Q: The target is a methylated-DNA--protein-cysteine methyltransferase from Betaproteobacteria: MQYHPDTCLKTLQSPWGLLTLAANAKGLCGVWFENQKHFPDTQSWTVDKHNPLLLQAEQILEQFFQQKWPKGSSAHTVLKKLPLDTSGGTPFQQAVWQALMSIPMGRTCSYGELAAAIGRPRAVRAVGTAISRNPISILIPCHRVLGTQGQLTGYAGGEWRKQALLTLENANFTVKASSNR

The starting minibinder is: NLEELIRKFEPVRKRYLALMDRLMDFPPDGEEPNTDDPEYERVFAEYEKVFKEYAELKRRVEEAEQ

This is the structural model for those sequences.
């Protein structure tokens, strides 16, 4: 991942630890849990608590924590045109992250389903790797993708956060038989 | 009915996930697998057949749950 040198940030408390939100002139470019895998070096970034993109992202995330997102909504609905900048990723990574945004809240998806959705059905392992590199936690919903054998592994924020996010979303429809993998 | 759909889906889902797990064991070549291995092609061919049934049954289950 490459980030613009003019990137600014703010922090946000979440029920599962501190979040760092980052934006540049093109859009929101990061949401990271404290101590998560692939957390970037932010030492040169400016703290800007008044950045309108960061304030908008904060408001959207606070509504998520308060369970105010509509059940079945996609990322496109809840972002309300908040621009995202994922251009620091490869074209393959960006395609995977874009496909993630179509997974409805309360549903889950397999690596193979995402590989098929981007027209790359053979790229199952590479899709899993791209998901782990997601720069925008929660808003690009990689926590909604389940691993092989139905495992919750592979979440950069840790399995306990992935489980907590899916529980908040009431994503246990597979407890009704089918999605426990 | 939903119960009958779930009963049909469950074994297909298990087979699908097992095949997906096997595909993950083959080494990647960048963003696509290097498919010179005949065993990969044999596994992928079976995976692709099972995936079609998996995806259709999953879609039907999700529609019935709505």
């Amino acid at each position: 991942m490459q980030y613009h040198p003019d990137t600014c940030l703010k922090t946000l408390q979440s029920p599962w630890g501190l979040l760092t939100l980052a934006a540049n002139a093109k859009g929101l470019c990061g949401v990271w849990f404290e101590n998560q895998k692939h957390f970037p070096d932010t030492q040169s970034w400016t703290v800007d608590k008044h950045n309108p993109l960061l304030l908008q992202a904060e408001q959207i995330l606070e509504q998520f924590f308060q369970q105010k997102w509509p059940k079945g909504s996609s990322a496109h609905t809840v972002l309300k045109k908040l621009p995202l900048d994922t251009s620091g990723g490869t074209p393959f990574q960006q395609a995977v992250w874009q496909a993630l945004m179509s997974i409805p809240m309360g549903r889950t998806c397999s690596y193979g389903e995402l590989a098929a959705a981007i027209g790359r059905p053979r790229a199952v392992r590479a899709v899993g790797t791209a998901i782990s590199r997601n720069p925008i936690s929660i808003l690009i919903p990689c926590h909604r993708v389940l691993g092989t054998q139905g495992q919750l592994t592979g979440y950069a924020g840790g399995e306990w956060r992935k489980q907590a996010l899916l529980t908040l979303e009431n994503a246990n429809f597979t407890v009704k038989a089918s999605s426990n993998r | 009915n939903l119960e009958e759909l779930i009963r049909k889906f469950e074994p297909v889902r298990k087979r699908y996930l097992a095949l997906m797990d096997r595909l993950m064991d083959f080494p990647p070549d960048g963003e696509e697998p290097n498919t010179d291995d005949p065993e990969y092609e044999r596994v992928f061919a079976e995976y692709e057949k099972v995936f079609k049934e998996y995806a259709e049954l999953k879609r039907r289950v999700e529609e019935a749950e709505q």

How does it sit?

A: All structures and binding outcomes here come from a model's calculations, not from measurements. The binder has two helices joined by a loop. Helix 1 sets Met20 and Met24 against target Tyr111 and Val124, the loop runs past target Arg120, Arg122 and Arg125, and helix 2 reaches target Glu113 and Arg107. This is the first working design, against which trials are compared until one ranks higher.

Q: What happens with proline 28 to leucine, glutamate 32 to glycine and glutamate 48 to lysine?

A: Computed binding drops sharply, and the model cannot place the binder reliably. In the loop, Pro28 rests on target Arg125 and Glu32 forms a salt bridge with target Arg120, which glycine cannot do. Glu48 has no stable contact. This trial cannot separate the three effects.

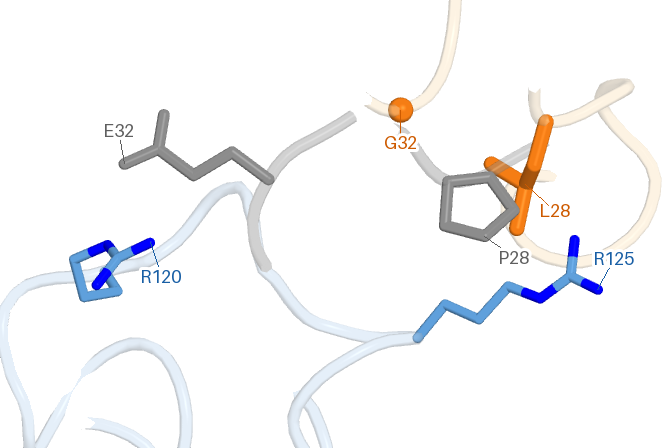
Proline 28 to leucine and glutamate 32 to glycine on the earlier pose near Arg120 and Arg125, with old side chains gray, new ones orange and target residues blue. These views use one predicted model apiece and draw its polar contacts as dashes; some don't hold up in repeat predictions, and the text doesn't count them.

Q: Threonine 35 to methionine, glutamate 41 to lysine and glutamate 62 to aspartate?

A: The variant ranks far lower, with no dependable pose. Thr35 grazes target Arg122, and Glu62 lies against target Arg107. Glu41, on helix 2, pairs with Arg122, so lysine may turn attraction into repulsion, though it is not tested alone.

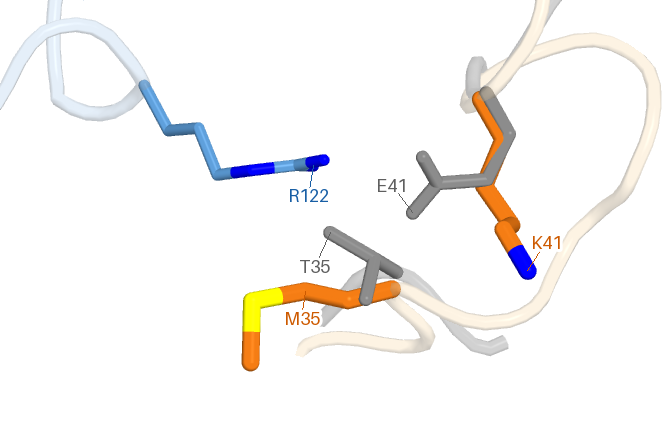
Threonine 35 to methionine and glutamate 41 to lysine on the earlier pose, near target Arg122.

Q: Glutamate 32 to glycine by itself?

A: This is predicted to impair binding severely, leaving the placement uncertain. Losing the salt bridge to target Arg120 and loosening the loop could both contribute. This replacement could alone account for the first trial.

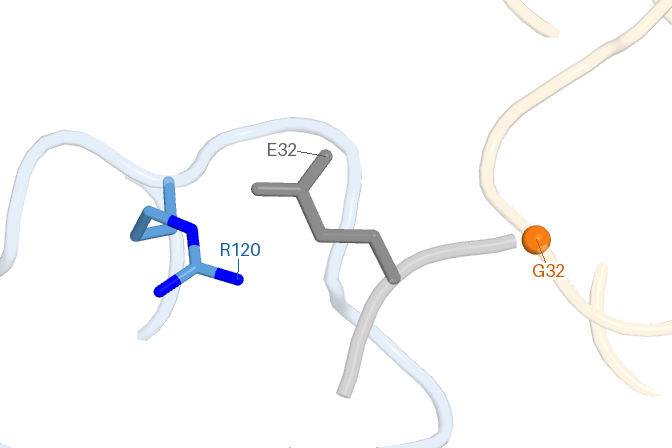
Glutamate 32 to glycine on the earlier pose, near target Arg120.

Q: Methionine 20 to glutamate?

A: Computed binding goes far down, and the pose changes. Met20 nestles against target Ser110, Tyr111 and Val124, while Glu20 only brushes target Phe92. A charge probably suits that largely nonpolar patch poorly.

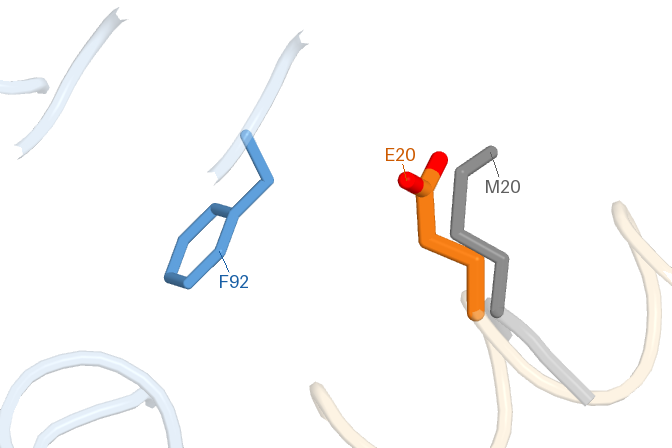
Methionine 20 to glutamate near target Phe92, with the old binder laid onto the new pose.

Q: Tyrosine 47 to phenylalanine?

A: By the model, it is much less likely to bind, and no clear pose emerges. Tyr47, on helix 2, only skims target Gly112, Pro121 and Val124. These light contacts do not explain why removing a hydroxyl costs so much.

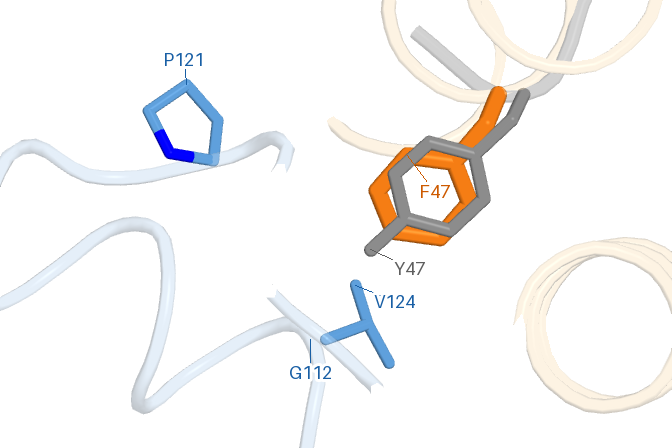
Tyrosine 47 to phenylalanine on the earlier pose, near target Gly112, Pro121 and Val124.

Q: Glutamate 31 to tyrosine?

A: It ranks much lower and cannot be placed with confidence. In the loop, Glu31 leans on target Phe92 and makes a backbone hydrogen bond to target Arg120. Tyrosine removes a negative charge near that arginine and adds bulk, and either might matter.

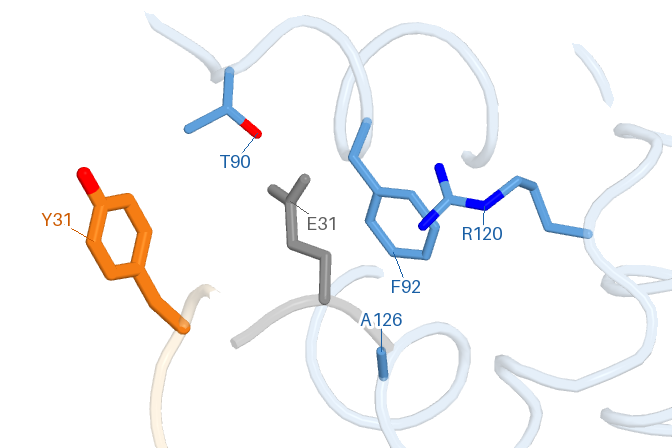
Glutamate 31 to tyrosine on the earlier pose, near target Phe92 and Arg120.

Q: Arginine 13 to glutamine, methionine 24 to phenylalanine and tyrosine 54 to asparagine?

A: The binder is predicted to bind far more weakly, in no settled position. Arg13 has no lasting contact, but Met24 fits against target Tyr111, Val124 and Arg125, and Tyr54 hydrogen-bonds to target Glu113. A rigid ring might crowd the first site, or asparagine fall short of the second.

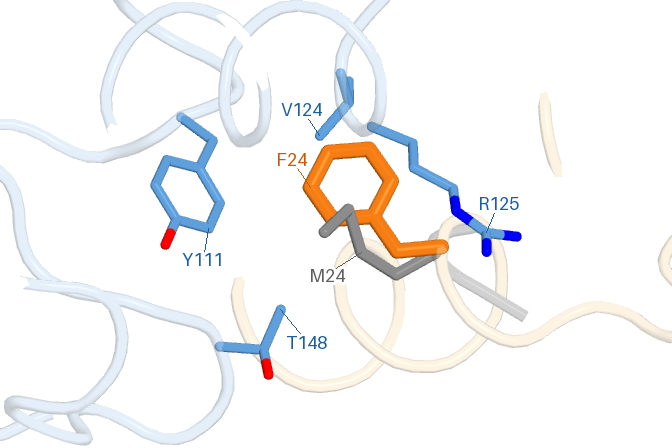
Methionine 24 to phenylalanine on the earlier pose, near target Tyr111, Val124 and Arg125.

Q: Glutamate 31 to glutamine?

A: Computed binding falls steeply, with the pose unresolved. Glutamine is nearly glutamate's size, so bulk cannot be the whole story. Both it and tyrosine lack the negative charge, suggesting that charge helps beside target Arg120.

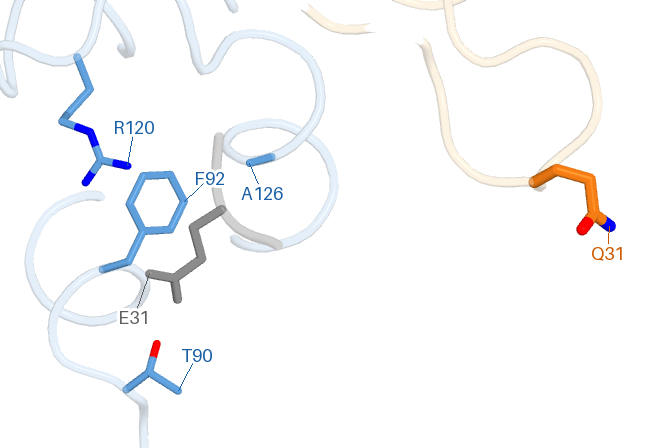
Glutamate 31 to glutamine on the earlier pose, near target Phe92 and Arg120.

Q: Phenylalanine 26 to methionine?

A: This is predicted to improve binding, and becomes the working design. Position 26 keeps its backbone hydrogen bond to target Arg125. Binder Asp29 gains packing and a salt bridge with that arginine as Pro28 loses contact, and Pro33 now meets target Ala123. The flexible methionine may let the loop settle differently.

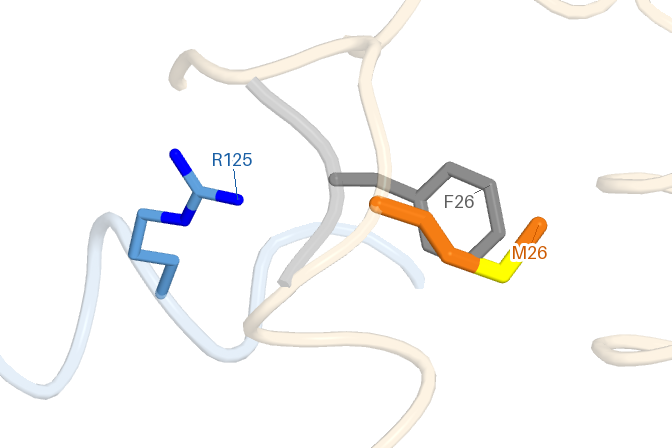
Phenylalanine 26 to methionine, near target Arg125.

Q: Methionine 20 to glutamate, on this working design?

A: It ranks far lower, and the binder again shifts. Packing against target Tyr111 and Val124 gives way to glancing contact with target Phe92 and Arg120. The altered loop evidently does not make room for a charge here.

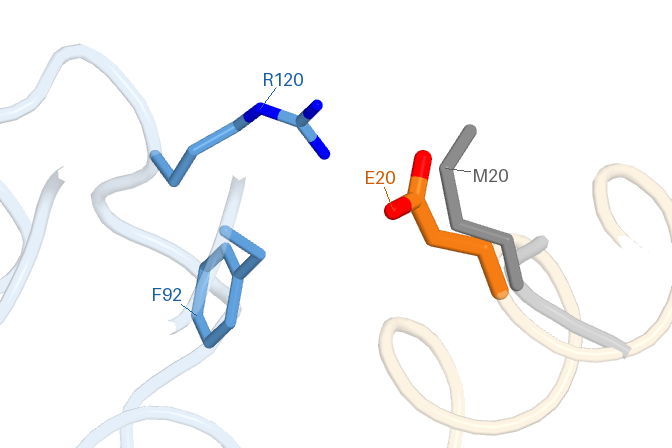
Methionine 20 to glutamate near target Phe92 and Arg120, with the old binder laid onto the new pose.

Q: Tyrosine 16 to glutamate, methionine 24 to tyrosine and glutamate 62 to lysine?

A: Computed binding goes down heavily, and no pose is trustworthy. Tyr16, on helix 1, packs and hydrogen-bonds with target Ser110. Its ring is removed, another replaces Met24 beside target Tyr111, and lysine brings like charge toward target Arg107. Any of these could be responsible.

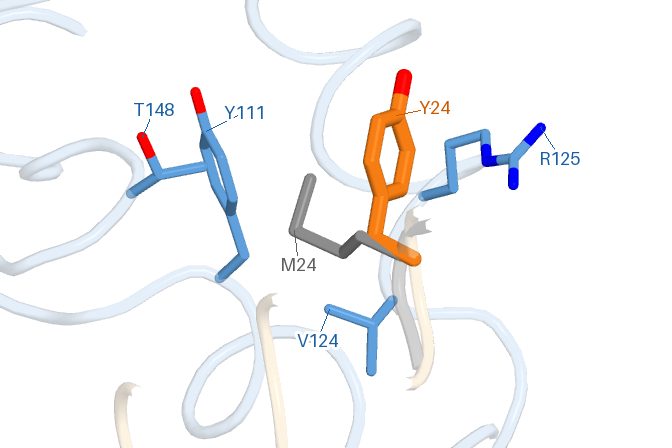
Methionine 24 to tyrosine on the earlier pose, near target Tyr111, Val124 and Arg125.

Q: Tyrosine 54 to phenylalanine?

A: The model finds it much less likely to bind and gives no firm placement. Tyr54, on helix 2, both packs and hydrogen-bonds with target Glu113. Only the hydroxyl is removed, which points to that bond as important.

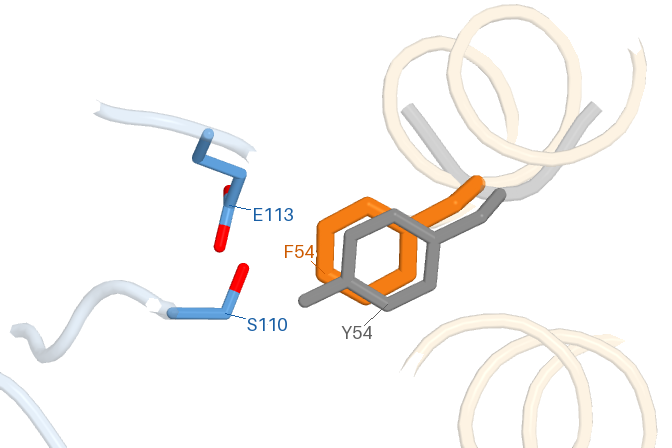
Tyrosine 54 to phenylalanine on the earlier pose, near target Ser110 and Glu113.

Q: Leucine 17 to methionine, glutamate 48 to aspartate and tyrosine 54 to arginine?

A: The variant ranks much lower. Met17 adds target Thr148 to leucine's contact with target Gln149, Asp48 stays unengaged, and Arg54 forms a salt bridge with target Glu113. However, binder Lys58 loses its packing on Glu113 and its hydrogen bond to target Thr108's backbone, and Asp29 loses its salt bridge. One new charge pair may not offset the disturbance.

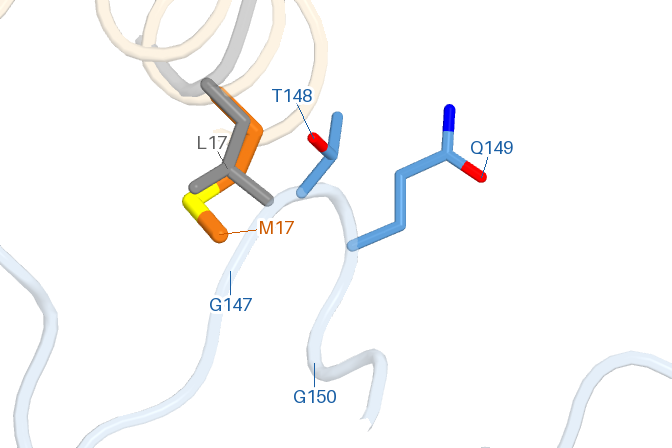
Leucine 17 to methionine, near target Thr148 and Gln149.

Q: Phenylalanine 51 to tryptophan?

A: Much weaker binding is predicted, without a reliable pose. Phe51, on helix 2, lies against target Glu113 and Ala116, where the larger ring may not fit.

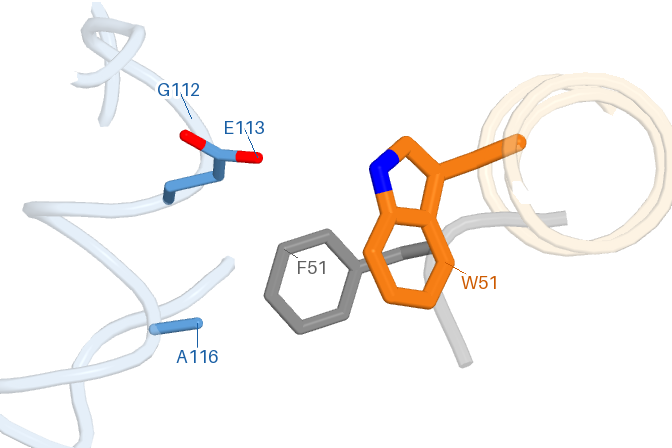
Phenylalanine 51 to tryptophan, near target Gly112, Glu113 and Ala116.

Q: Tyrosine 16 to histidine, aspartate 21 to serine and glutamate 31 to aspartate?

A: Together they are predicted to impair binding greatly, and the pose is indeterminate. Tyr16 engages target Ser110, Asp21 contacts target Thr148 and hydrogen-bonds to Gln149's backbone, and Glu31 meets target Phe92. All three side chains shorten, so lost reach is plausible, but none is singled out.

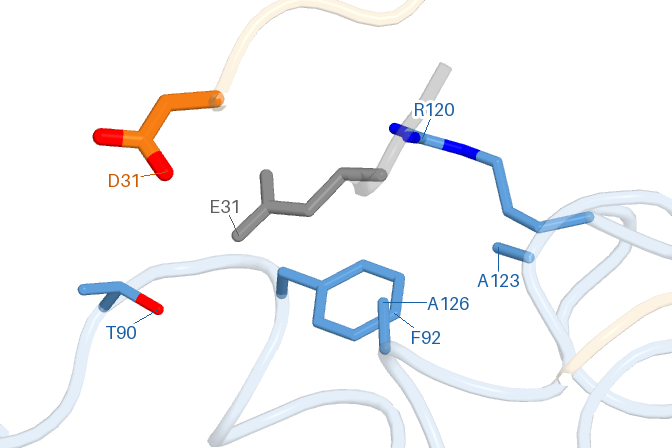
Glutamate 31 to aspartate on the earlier pose, near target Phe92 and Arg120.

Q: Leucine 17 to phenylalanine, proline 28 to leucine and alanine 55 to valine?

A: Computed binding goes up, and all three enter the working design. On helix 1, Phe17 extends leucine's contact with target Gln149 to Ser110, Leu146 and Gly150. Previously unengaged, positions 28 and 55 now rest on target Arg125 and graze target Glu113, respectively. Binder Arg13 gains a hydrogen bond to Gly150's backbone, while Asp29 leaves Arg125 and Glu31 leaves target Phe92. Broader packing may explain the gain, though no single replacement can be credited.

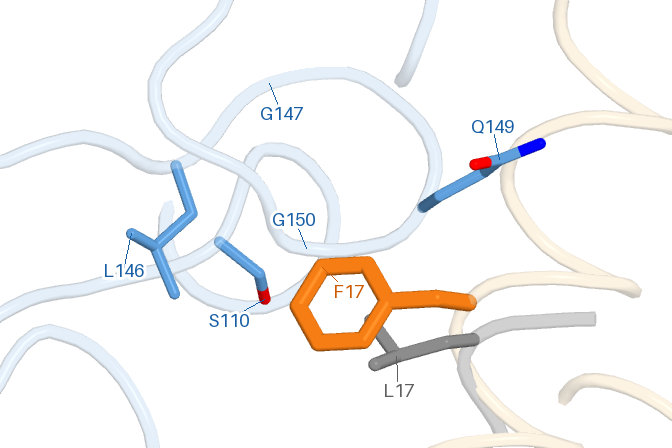
Leucine 17 to phenylalanine, near target Ser110, Leu146, Gln149 and Gly150.

Q: Aspartate 21 to glutamate, glutamate 32 to aspartate and tyrosine 54 to leucine?

A: It ranks far lower, and the model settles on no pose. The acids keep their charge but change length, perhaps misaligning with target Gln149 and Arg120. Leucine also cannot replace Tyr54's hydrogen bond to target Glu113. Their separate effects are unknown.

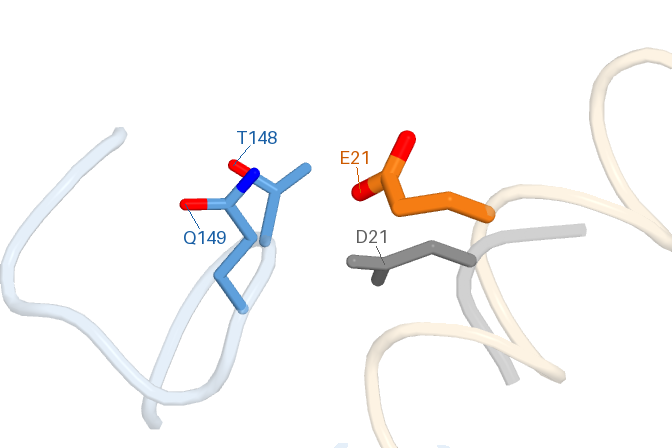
Aspartate 21 to glutamate on the earlier pose, near target Thr148 and Gln149.

Q: Phenylalanine 9 to isoleucine, glutamate 10 to aspartate and tyrosine 40 to phenylalanine?

A: Computed binding declines sharply. On helix 1, position 9 loses its packing with target Val175, and position 10 its faint contact with target Ala177. Phe40 meets target Arg122 more fully than tyrosine, and Met20 trades target Val124 for Gly147. Arg13 loses its hydrogen bond and Phe17 leaves target Leu146, suggesting that helix 1 sits less snugly.

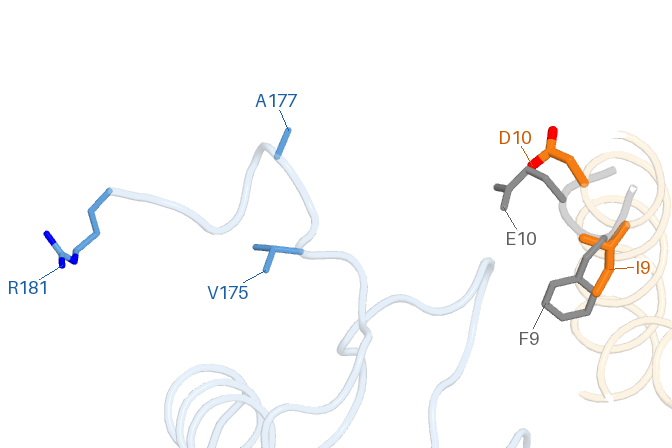
Phenylalanine 9 to isoleucine and glutamate 10 to aspartate, near target Val175 and Ala177.

Q: Which design ranks highest overall?

A: The one carrying Phe17, Met26, Leu28 and Val55. It ranks far above the start, and its predicted interface is confident.

Its sequence is: NLEELIRKFEPVRKRYFALMDRLMDMPLDGEEPNTDDPEYERVFAEYEKVFKEYVELKRRVEEAEQ

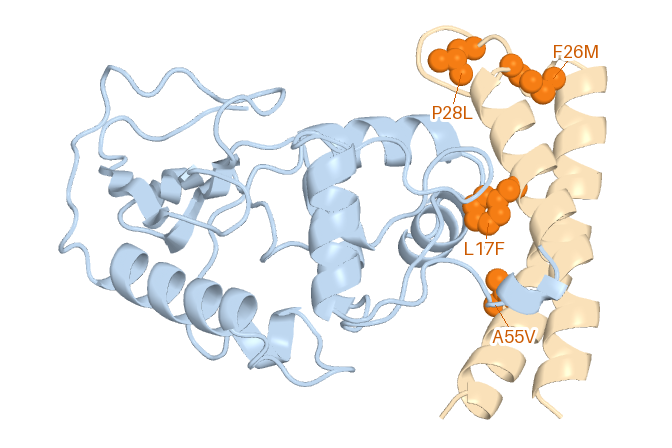
The final complex, with the target pale blue, the binder pale orange and side chains that differ from the start as orange spheres.

Q: What does this target want from a binder?

A: On helix 1, the predictions favor flexible, nonpolar methionines at 20 and 24 against target Tyr111 and Val124, with aromatic rings at 9, 16 and 17 and Asp21 beside target Gln149. They favor acids at 31, 32, 41 and 62 near the target's arginines, and Met26 and Leu28 in the loop by target Arg125. On helix 2, Phe51, Tyr54 and Lys58 gather around target Glu113.

Single replacements give the firmest advice: keep Met26, and avoid glutamate at 20, neutral residues at 31, glycine at 32, tryptophan at 51 and loss of the hydroxyl at 47 or 54. The other preferences rest on contacts and combined replacements, so they are less certain.